The target is a DUF7674 family protein from Alphaproteobacteria: MSAINISFCCHLAFIFPELLSLLEEHLKDNTGEILPHLLMYDYCQLVSNDLGNRPWHKELLHTLEKIYSETDDDISNLIAVSFIESIHFTNDLDNKYTSLLGPKLLKHYNLVFKGYKT

The starting binder is a nanobody: QVQLQESGGGLVAAGGSLRLSCAASGNISSIRRMGWYRQAPGKERELVASINRLGSITYADSVKGRFTISRDNAKNTVYLAMASLKPEDTAVYYCAALVLTAGRDSARPLNPHDYWGQGTQVTVSS

Predicted starting complex, target first:
């Protein structure tokens, strides 16, 4: 487990209080532990609720775009494999969801799910 | 590690109603989505309705306005209320659950598993 990834999940819930109930429930479900990749999946799914109609959705996605780099760092990997790739599980919302992504995150999603060459 | 038990199927006249139930047991805190699929003879299994852990709901276009999915968290049970039933709704209806578990420091840190009920027959007579 990466302390960097745990810290990032907590930091997101600090700057986006809308995520706090997910963090609290996660801790109850996992005996006080944080599983960063599972928590990021849950964050991704919460954004799909009323997608695009809440200002904090766009702010979160913009924050993730700014932090994300195409280098092989822990936080960028967490964002890519557990937030962005989890968009695939959003029940036909993937077109709307991906329309809200910045260019780096959209490139990653398309590379994995649409077969685009870069 | 998740068990799903469907109930509530049967024979009903066109225009009638049925209510399906799916009770989940086992490792229910790992469930991220529950839903109903159906399969008519000679057709592929298709999504009917789903509800995720956060209450977000999806319906197939063919059932919108006629079917309602709901969840009782205290009973770990998902319901499908079916109204204005048509002969084309005749199918075996399956409850399904998406379970996610986290892997440790792996190339694939999330492990998705689909669990299925045994299915319940719904037959709508004309």

Residues are numbered sequentially along each chain, not by an antibody scheme. All structures and outcomes are computed, and none has been checked by experiment.

The site is mostly helical. The binder's CDR3 lies against target His37, Leu38, Tyr41 and Val81, while arginines from CDR1 and CDR2 pair with the acidic Glu25, Asp29 and Asp42. CDR2 also meets target Gln45 and Leu46, and both CDR1 and CDR2 reach the stretch from Phe89 to Asn91. Each trial modifies the template, meaning the best design so far.

## Trial 1: S56R + L110V

Binder Ser56 in CDR2 grazes target Asn49, and Leu110 in CDR3 rests against target His37, Leu38 and Tyr41. Replacing both leaves predicted stability about the same, so the template stands. Arg56 hydrogen-bonds to the backbone of target Thr90 and meets Leu93, while the shorter Val110 retains only His37. Binder Ser106 also gains contacts, so gains and losses may cancel.

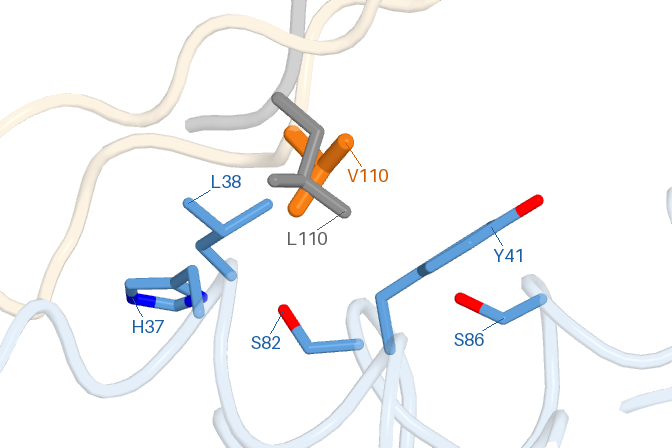
L110V, with the old side chain in gray, the new in orange, and target residues including His37, Leu38 and Tyr41 in blue. Dashes in these pictures mark polar contacts in a single prediction; a bond that most other predictions lack is treated as absent in the text.

## Trial 2: S50G + L110W

Binder Ser50 lies at the edge of target Asn91, and Leu110 covers the His37, Leu38 and Tyr41 patch. The pair is predicted to destabilize the complex severely, and no reliable pose emerges. Tryptophan may be too large for the patch, though glycine could also loosen the base of CDR2.

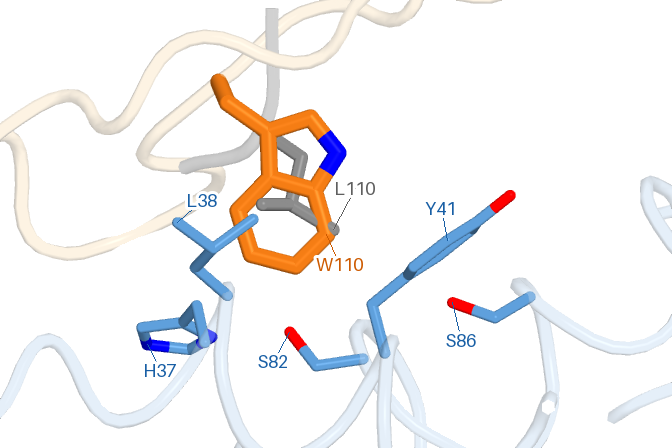
L110W beside target His37, Leu38 and Tyr41.

## Trial 3: L54F

Leu54 in CDR2 sits against target Gln45 and Leu46. Phenylalanine is predicted to stabilize the complex and enters the template. It keeps both neighbors, extends to target Leu22 and Asp42, and forms a backbone hydrogen bond with Asn49. The broader ring probably fills this partly hydrophobic surface more completely.

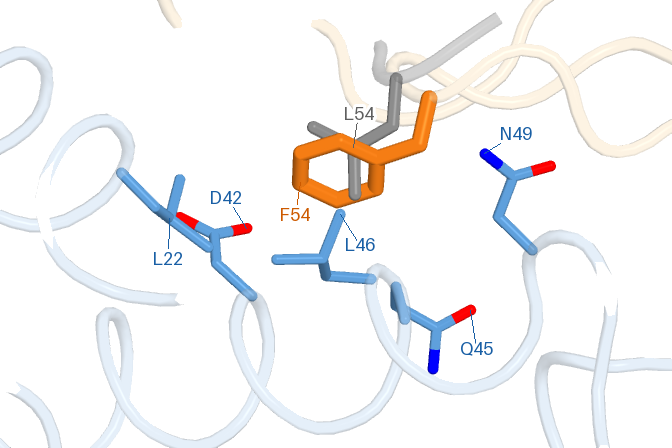
L54F among target Leu22, Asp42, Gln45, Leu46 and Asn49.

## Trial 4: L110F

Binder Leu110 spans target His37, Leu38 and Tyr41. This replacement is predicted to destabilize the complex and is dropped. Phe110 touches only Tyr41, which suggests that a rigid, flat ring cannot follow the contours that leucine fits.

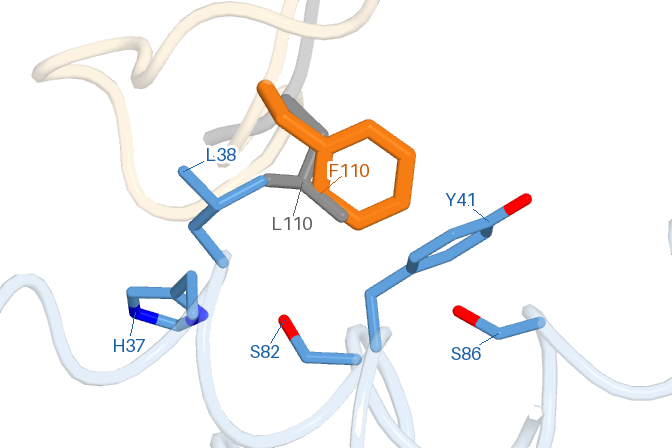
L110F with target His37, Leu38 and Tyr41.

## Trial 5: P109H

Pro109 in CDR3 leans on target His37. Histidine here is predicted to destabilize the complex, so proline stays. His109 meets target Val81 instead, and binder Leu98 picks up target Phe89. These gains apparently do not repay the loss of the His37 contact or of proline's restraint on the loop.

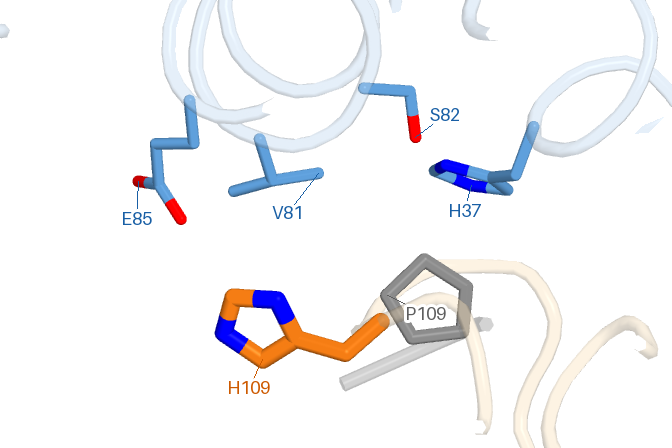
P109H near target His37 and Val81.

## Trial 6: R33N + S50N

Binder Arg33 hydrogen-bonds to the backbone of target Phe89, while Ser50 only brushes Asn91. With both replaced, predicted stability is essentially unchanged and the template is kept. Neither asparagine holds a lasting contact with the target, so the Arg33 bond seems to contribute little.

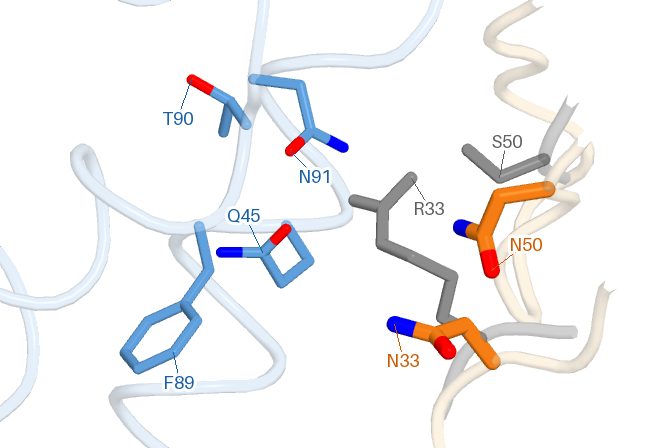
R33N + S50N near target Phe89, Thr90 and Asn91.

## Trial 7: F54I + L110V

Binder Phe54 lies against target Leu22, Asp42, Gln45 and Leu46, and Leu110 against His37, Leu38 and Tyr41. Together the replacements are predicted to destabilize the complex greatly, leaving no dependable pose. L110V was tolerated in trial 1, so suspicion falls on isoleucine, whose branch near the backbone may fit poorly. The backgrounds differ, however, and neither replacement is isolated.

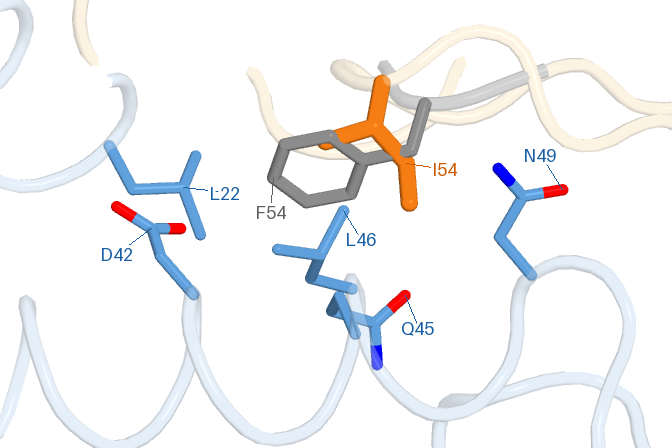
F54I among target Leu22, Asp42, Gln45 and Leu46.

## Trial 8: T58S

Thr58 in CDR2 makes glancing contact with target Asn91 and Asp92. Serine is predicted to be neutral and is not adopted. It hydrogen-bonds to Asp92, but a bond at the rim may be worth little more than one to water.

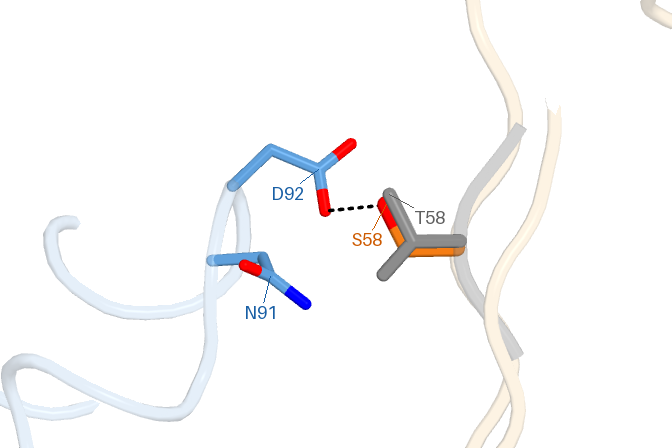
T58S beside target Asn91 and Asp92.

## Trial 9: R53K

Arg53 in CDR2 forms salt bridges with target Glu25 and Asp42. The complex is predicted to be about as stable with lysine, and the template stands. Lys53 pairs with Glu25 alone, suggesting that a positive charge here need not reach both acids.

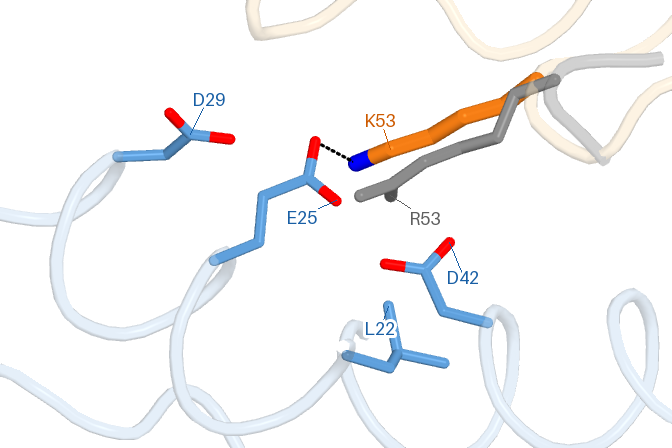
R53K near target Glu25, Asp29 and Asp42.

## Trial 10: T58Y

Binder Thr58 skims target Asn91 and Asp92. Tyrosine makes no clear difference to predicted stability, so threonine remains. The ring rests on Asn91, while binder Leu100 loses contact with target Leu38. Tolerance of both small and large side chains implies spare room at position 58.

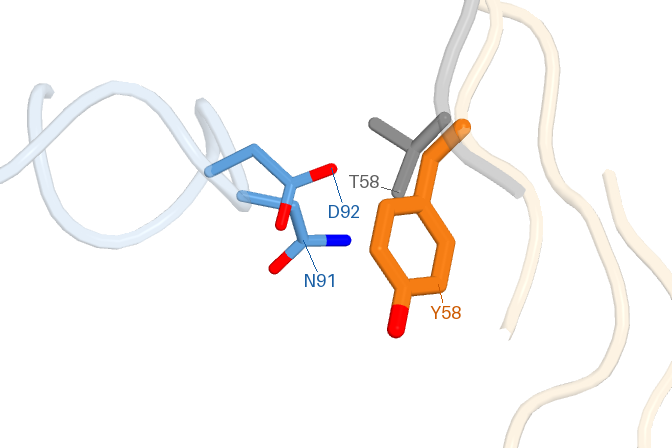
T58Y beside target Asn91 and Asp92.

## Trial 11: R33E + F54M

Binder Arg33 bonds to the backbone of target Phe89, and Phe54 covers Leu22, Asp42, Gln45 and Leu46. The pair is predicted neither to stabilize nor to destabilize the complex and is not kept. Met54 reproduces the ring's contacts, plausibly because it is long and flexible, while Glu33 hardly reaches target Asn91. Elsewhere, binder Thr58 and Leu98 gain contacts as Arg53 and Leu100 lose some, so opposing effects could be hidden.

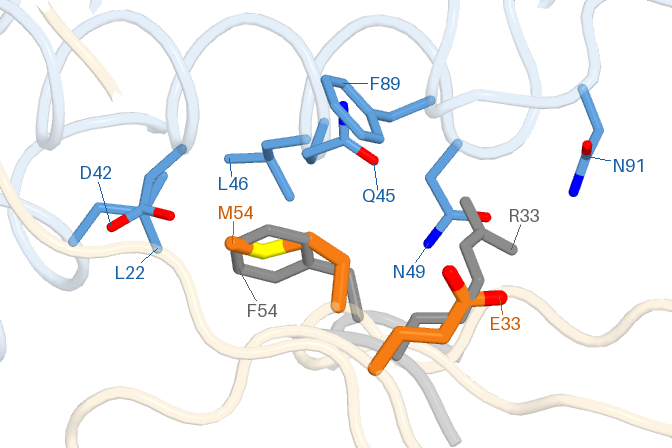
R33E + F54M with target Leu22, Asp42, Gln45, Leu46, Phe89 and Asn91.

## Trial 12: A102Y

Ala102 in CDR3 touches Leu35 on a target loop. Predicted stability holds level with tyrosine, and the template is unchanged. Tyr102 spreads over target Leu35, His37 and Leu38, binder Arg108 engages target Val81 and Glu85, and binder Ser50 bonds to target Asn91. The contacts do not explain why these additions bring no benefit.

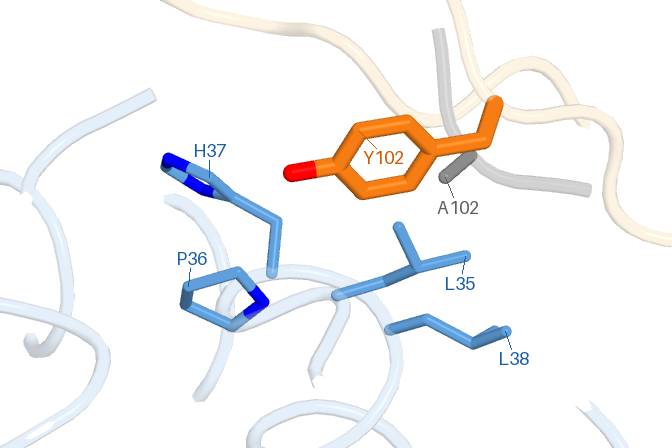
A102Y against target Leu35, His37 and Leu38.

## Trial 13: R32L

Arg32 in CDR1 lies along target Leu38, Tyr41 and Asp42, forming a salt bridge with the aspartate. Leucine is predicted to destabilize the complex sharply, and the binder cannot be placed with confidence. A branched, nonpolar side chain may be ill suited beside Asp42 and the Tyr41 hydroxyl, where it takes up space without offering a hydrogen bond.

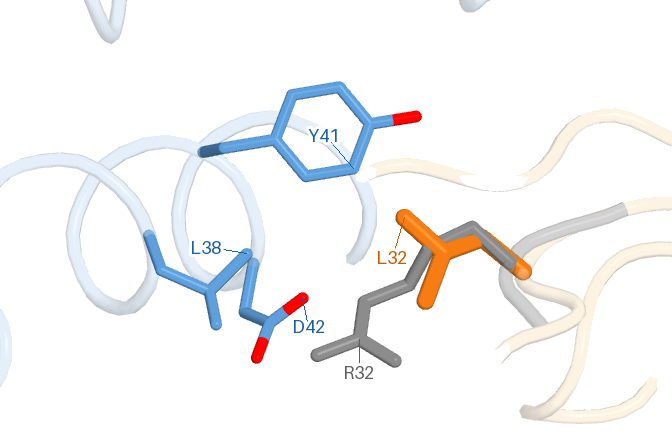
R32L near target Leu38, Tyr41 and Asp42.

## Trial 14: R32S + P112F

Binder Arg32 contacts target Leu38, Tyr41 and Asp42, whereas Pro112 in CDR3 has no persistent partner on the target. The combination is predicted to stabilize the complex and joins L54F in the template. Ser32 touches and hydrogen-bonds to Tyr41, and Phe112 lies against both Tyr41 and Phe89. In CDR2, Ser50 gains a hydrogen bond to target Asn91, and Asn52 bonds to target Ser48 and the Gln45 backbone.

The Arg32 salt bridge is therefore dispensable in this setting. A small polar residue and a new aromatic contact may let the binder settle closer, but the credit cannot be divided between them.

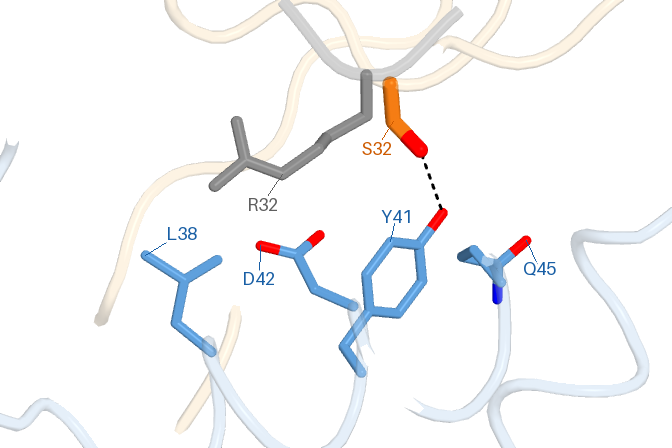
R32S with target Leu38, Tyr41, Asp42 and Gln45.

## Trial 15: L98F + H113K

In CDR3, Leu98 rests on target Phe89, and His113 makes no sustained contact. These replacements are predicted to destabilize the complex strongly and are discarded. Neither new residue engages the target steadily, and binder Asn52 and Ser56 lose hydrogen bonds to target Gln45 and Ser48, respectively. The larger ring may crowd the interface and shift CDR2, although the added charge could also be responsible.

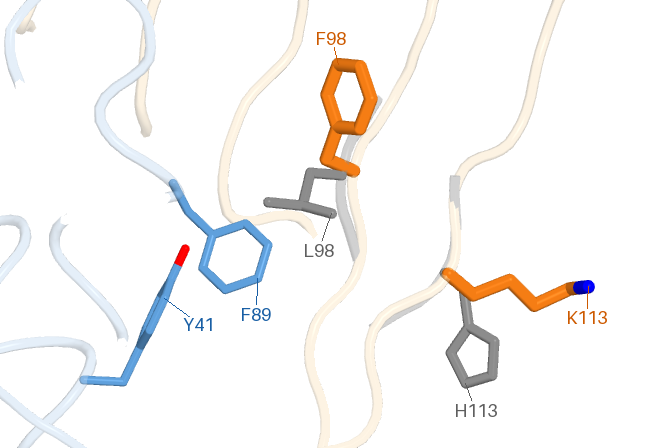
L98F + H113K with target Tyr41 and Phe89.

## Trial 16: A102L

In the current template, binder Ala102 only just reaches target Leu35. Leucine is predicted to stabilize the complex and is carried forward. It packs against Leu35, while the backbone of binder Ala107 bonds to target Asn77, and binder Arg108 meets target Val81 and forms a salt bridge with Glu85. Binder Leu100 loses target Leu38. The aliphatic contact may help seat CDR3, though tyrosine made similar gains without benefit on an earlier template, so shape or background probably matters.

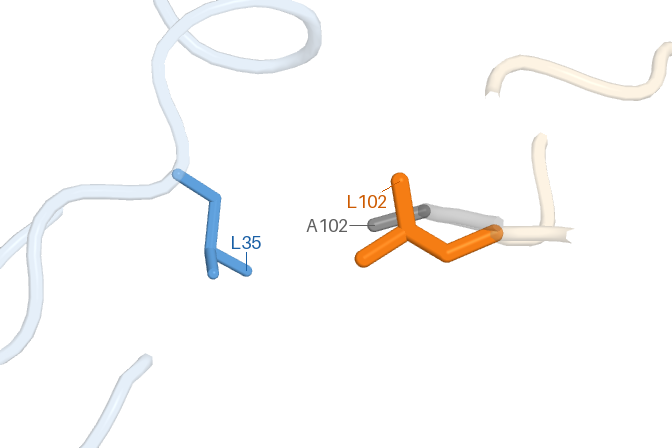
A102L beside target Leu35.

## Trial 17: F112I

Binder Phe112 contacts the rings of target Tyr41 and Phe89. Isoleucine is predicted to destabilize the complex, so phenylalanine stays. Ile112 keeps both partners, and the contacts alone do not account for the loss. An aromatic ring likely offers them a broader, better-matched surface.

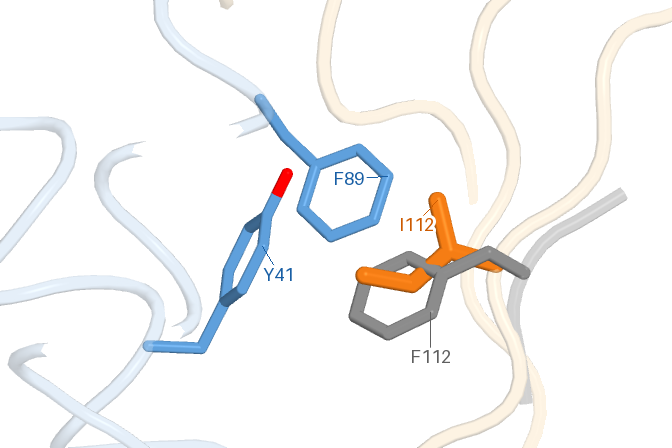
F112I with target Tyr41 and Phe89.

## The resulting design

The best design carries R32S + L54F + A102L + P112F and is predicted to form a far more stable complex than the starting binder: QVQLQESGGGLVAAGGSLRLSCAASGNISSISRMGWYRQAPGKERELVASINRFGSITYADSVKGRFTISRDNAKNTVYLAMASLKPEDTAVYYCAALVLTLGRDSARPLNFHDYWGQGTQVTVSS

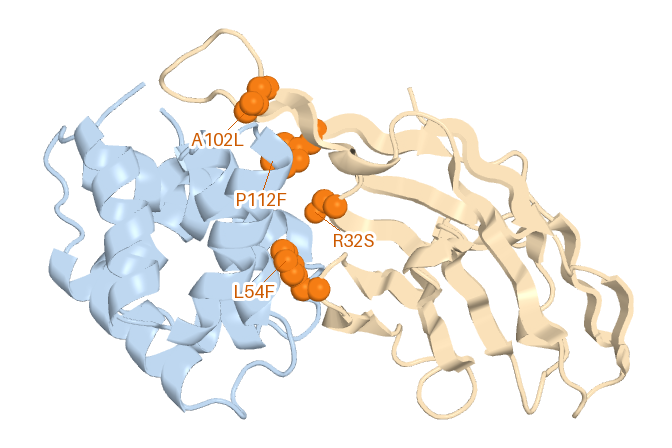
The whole final complex, with the target in pale blue, the binder in pale orange, and side chains that differ from the start as orange spheres.

The predictions favor well-fitted hydrophobic packing around target Tyr41, supported by polar contacts from CDR2. In CDR3, this means an aromatic ring at binder position 112 against target Tyr41 and Phe89, leucine at 110 across His37, Leu38 and Tyr41, and leucine at 102 against Leu35. Binder Pro109 is worth keeping, as Leu98 probably is. In CDR2, position 54 favors phenylalanine against target Leu22 and Leu46, with methionine a possible alternative. Position 32 appears to need a polar side chain, and serine paired with Phe112 fares best.

Binder positions 33 and 58 look permissive, and 53 accepts either arginine or lysine opposite target Glu25. The predictions argue against aromatic residues at 110, leucine at 32, histidine at 109 and isoleucine at 112. Gly50, Ile54, Phe98 and Lys113 also call for caution in the binder, although each appears only within an unfavorable pair.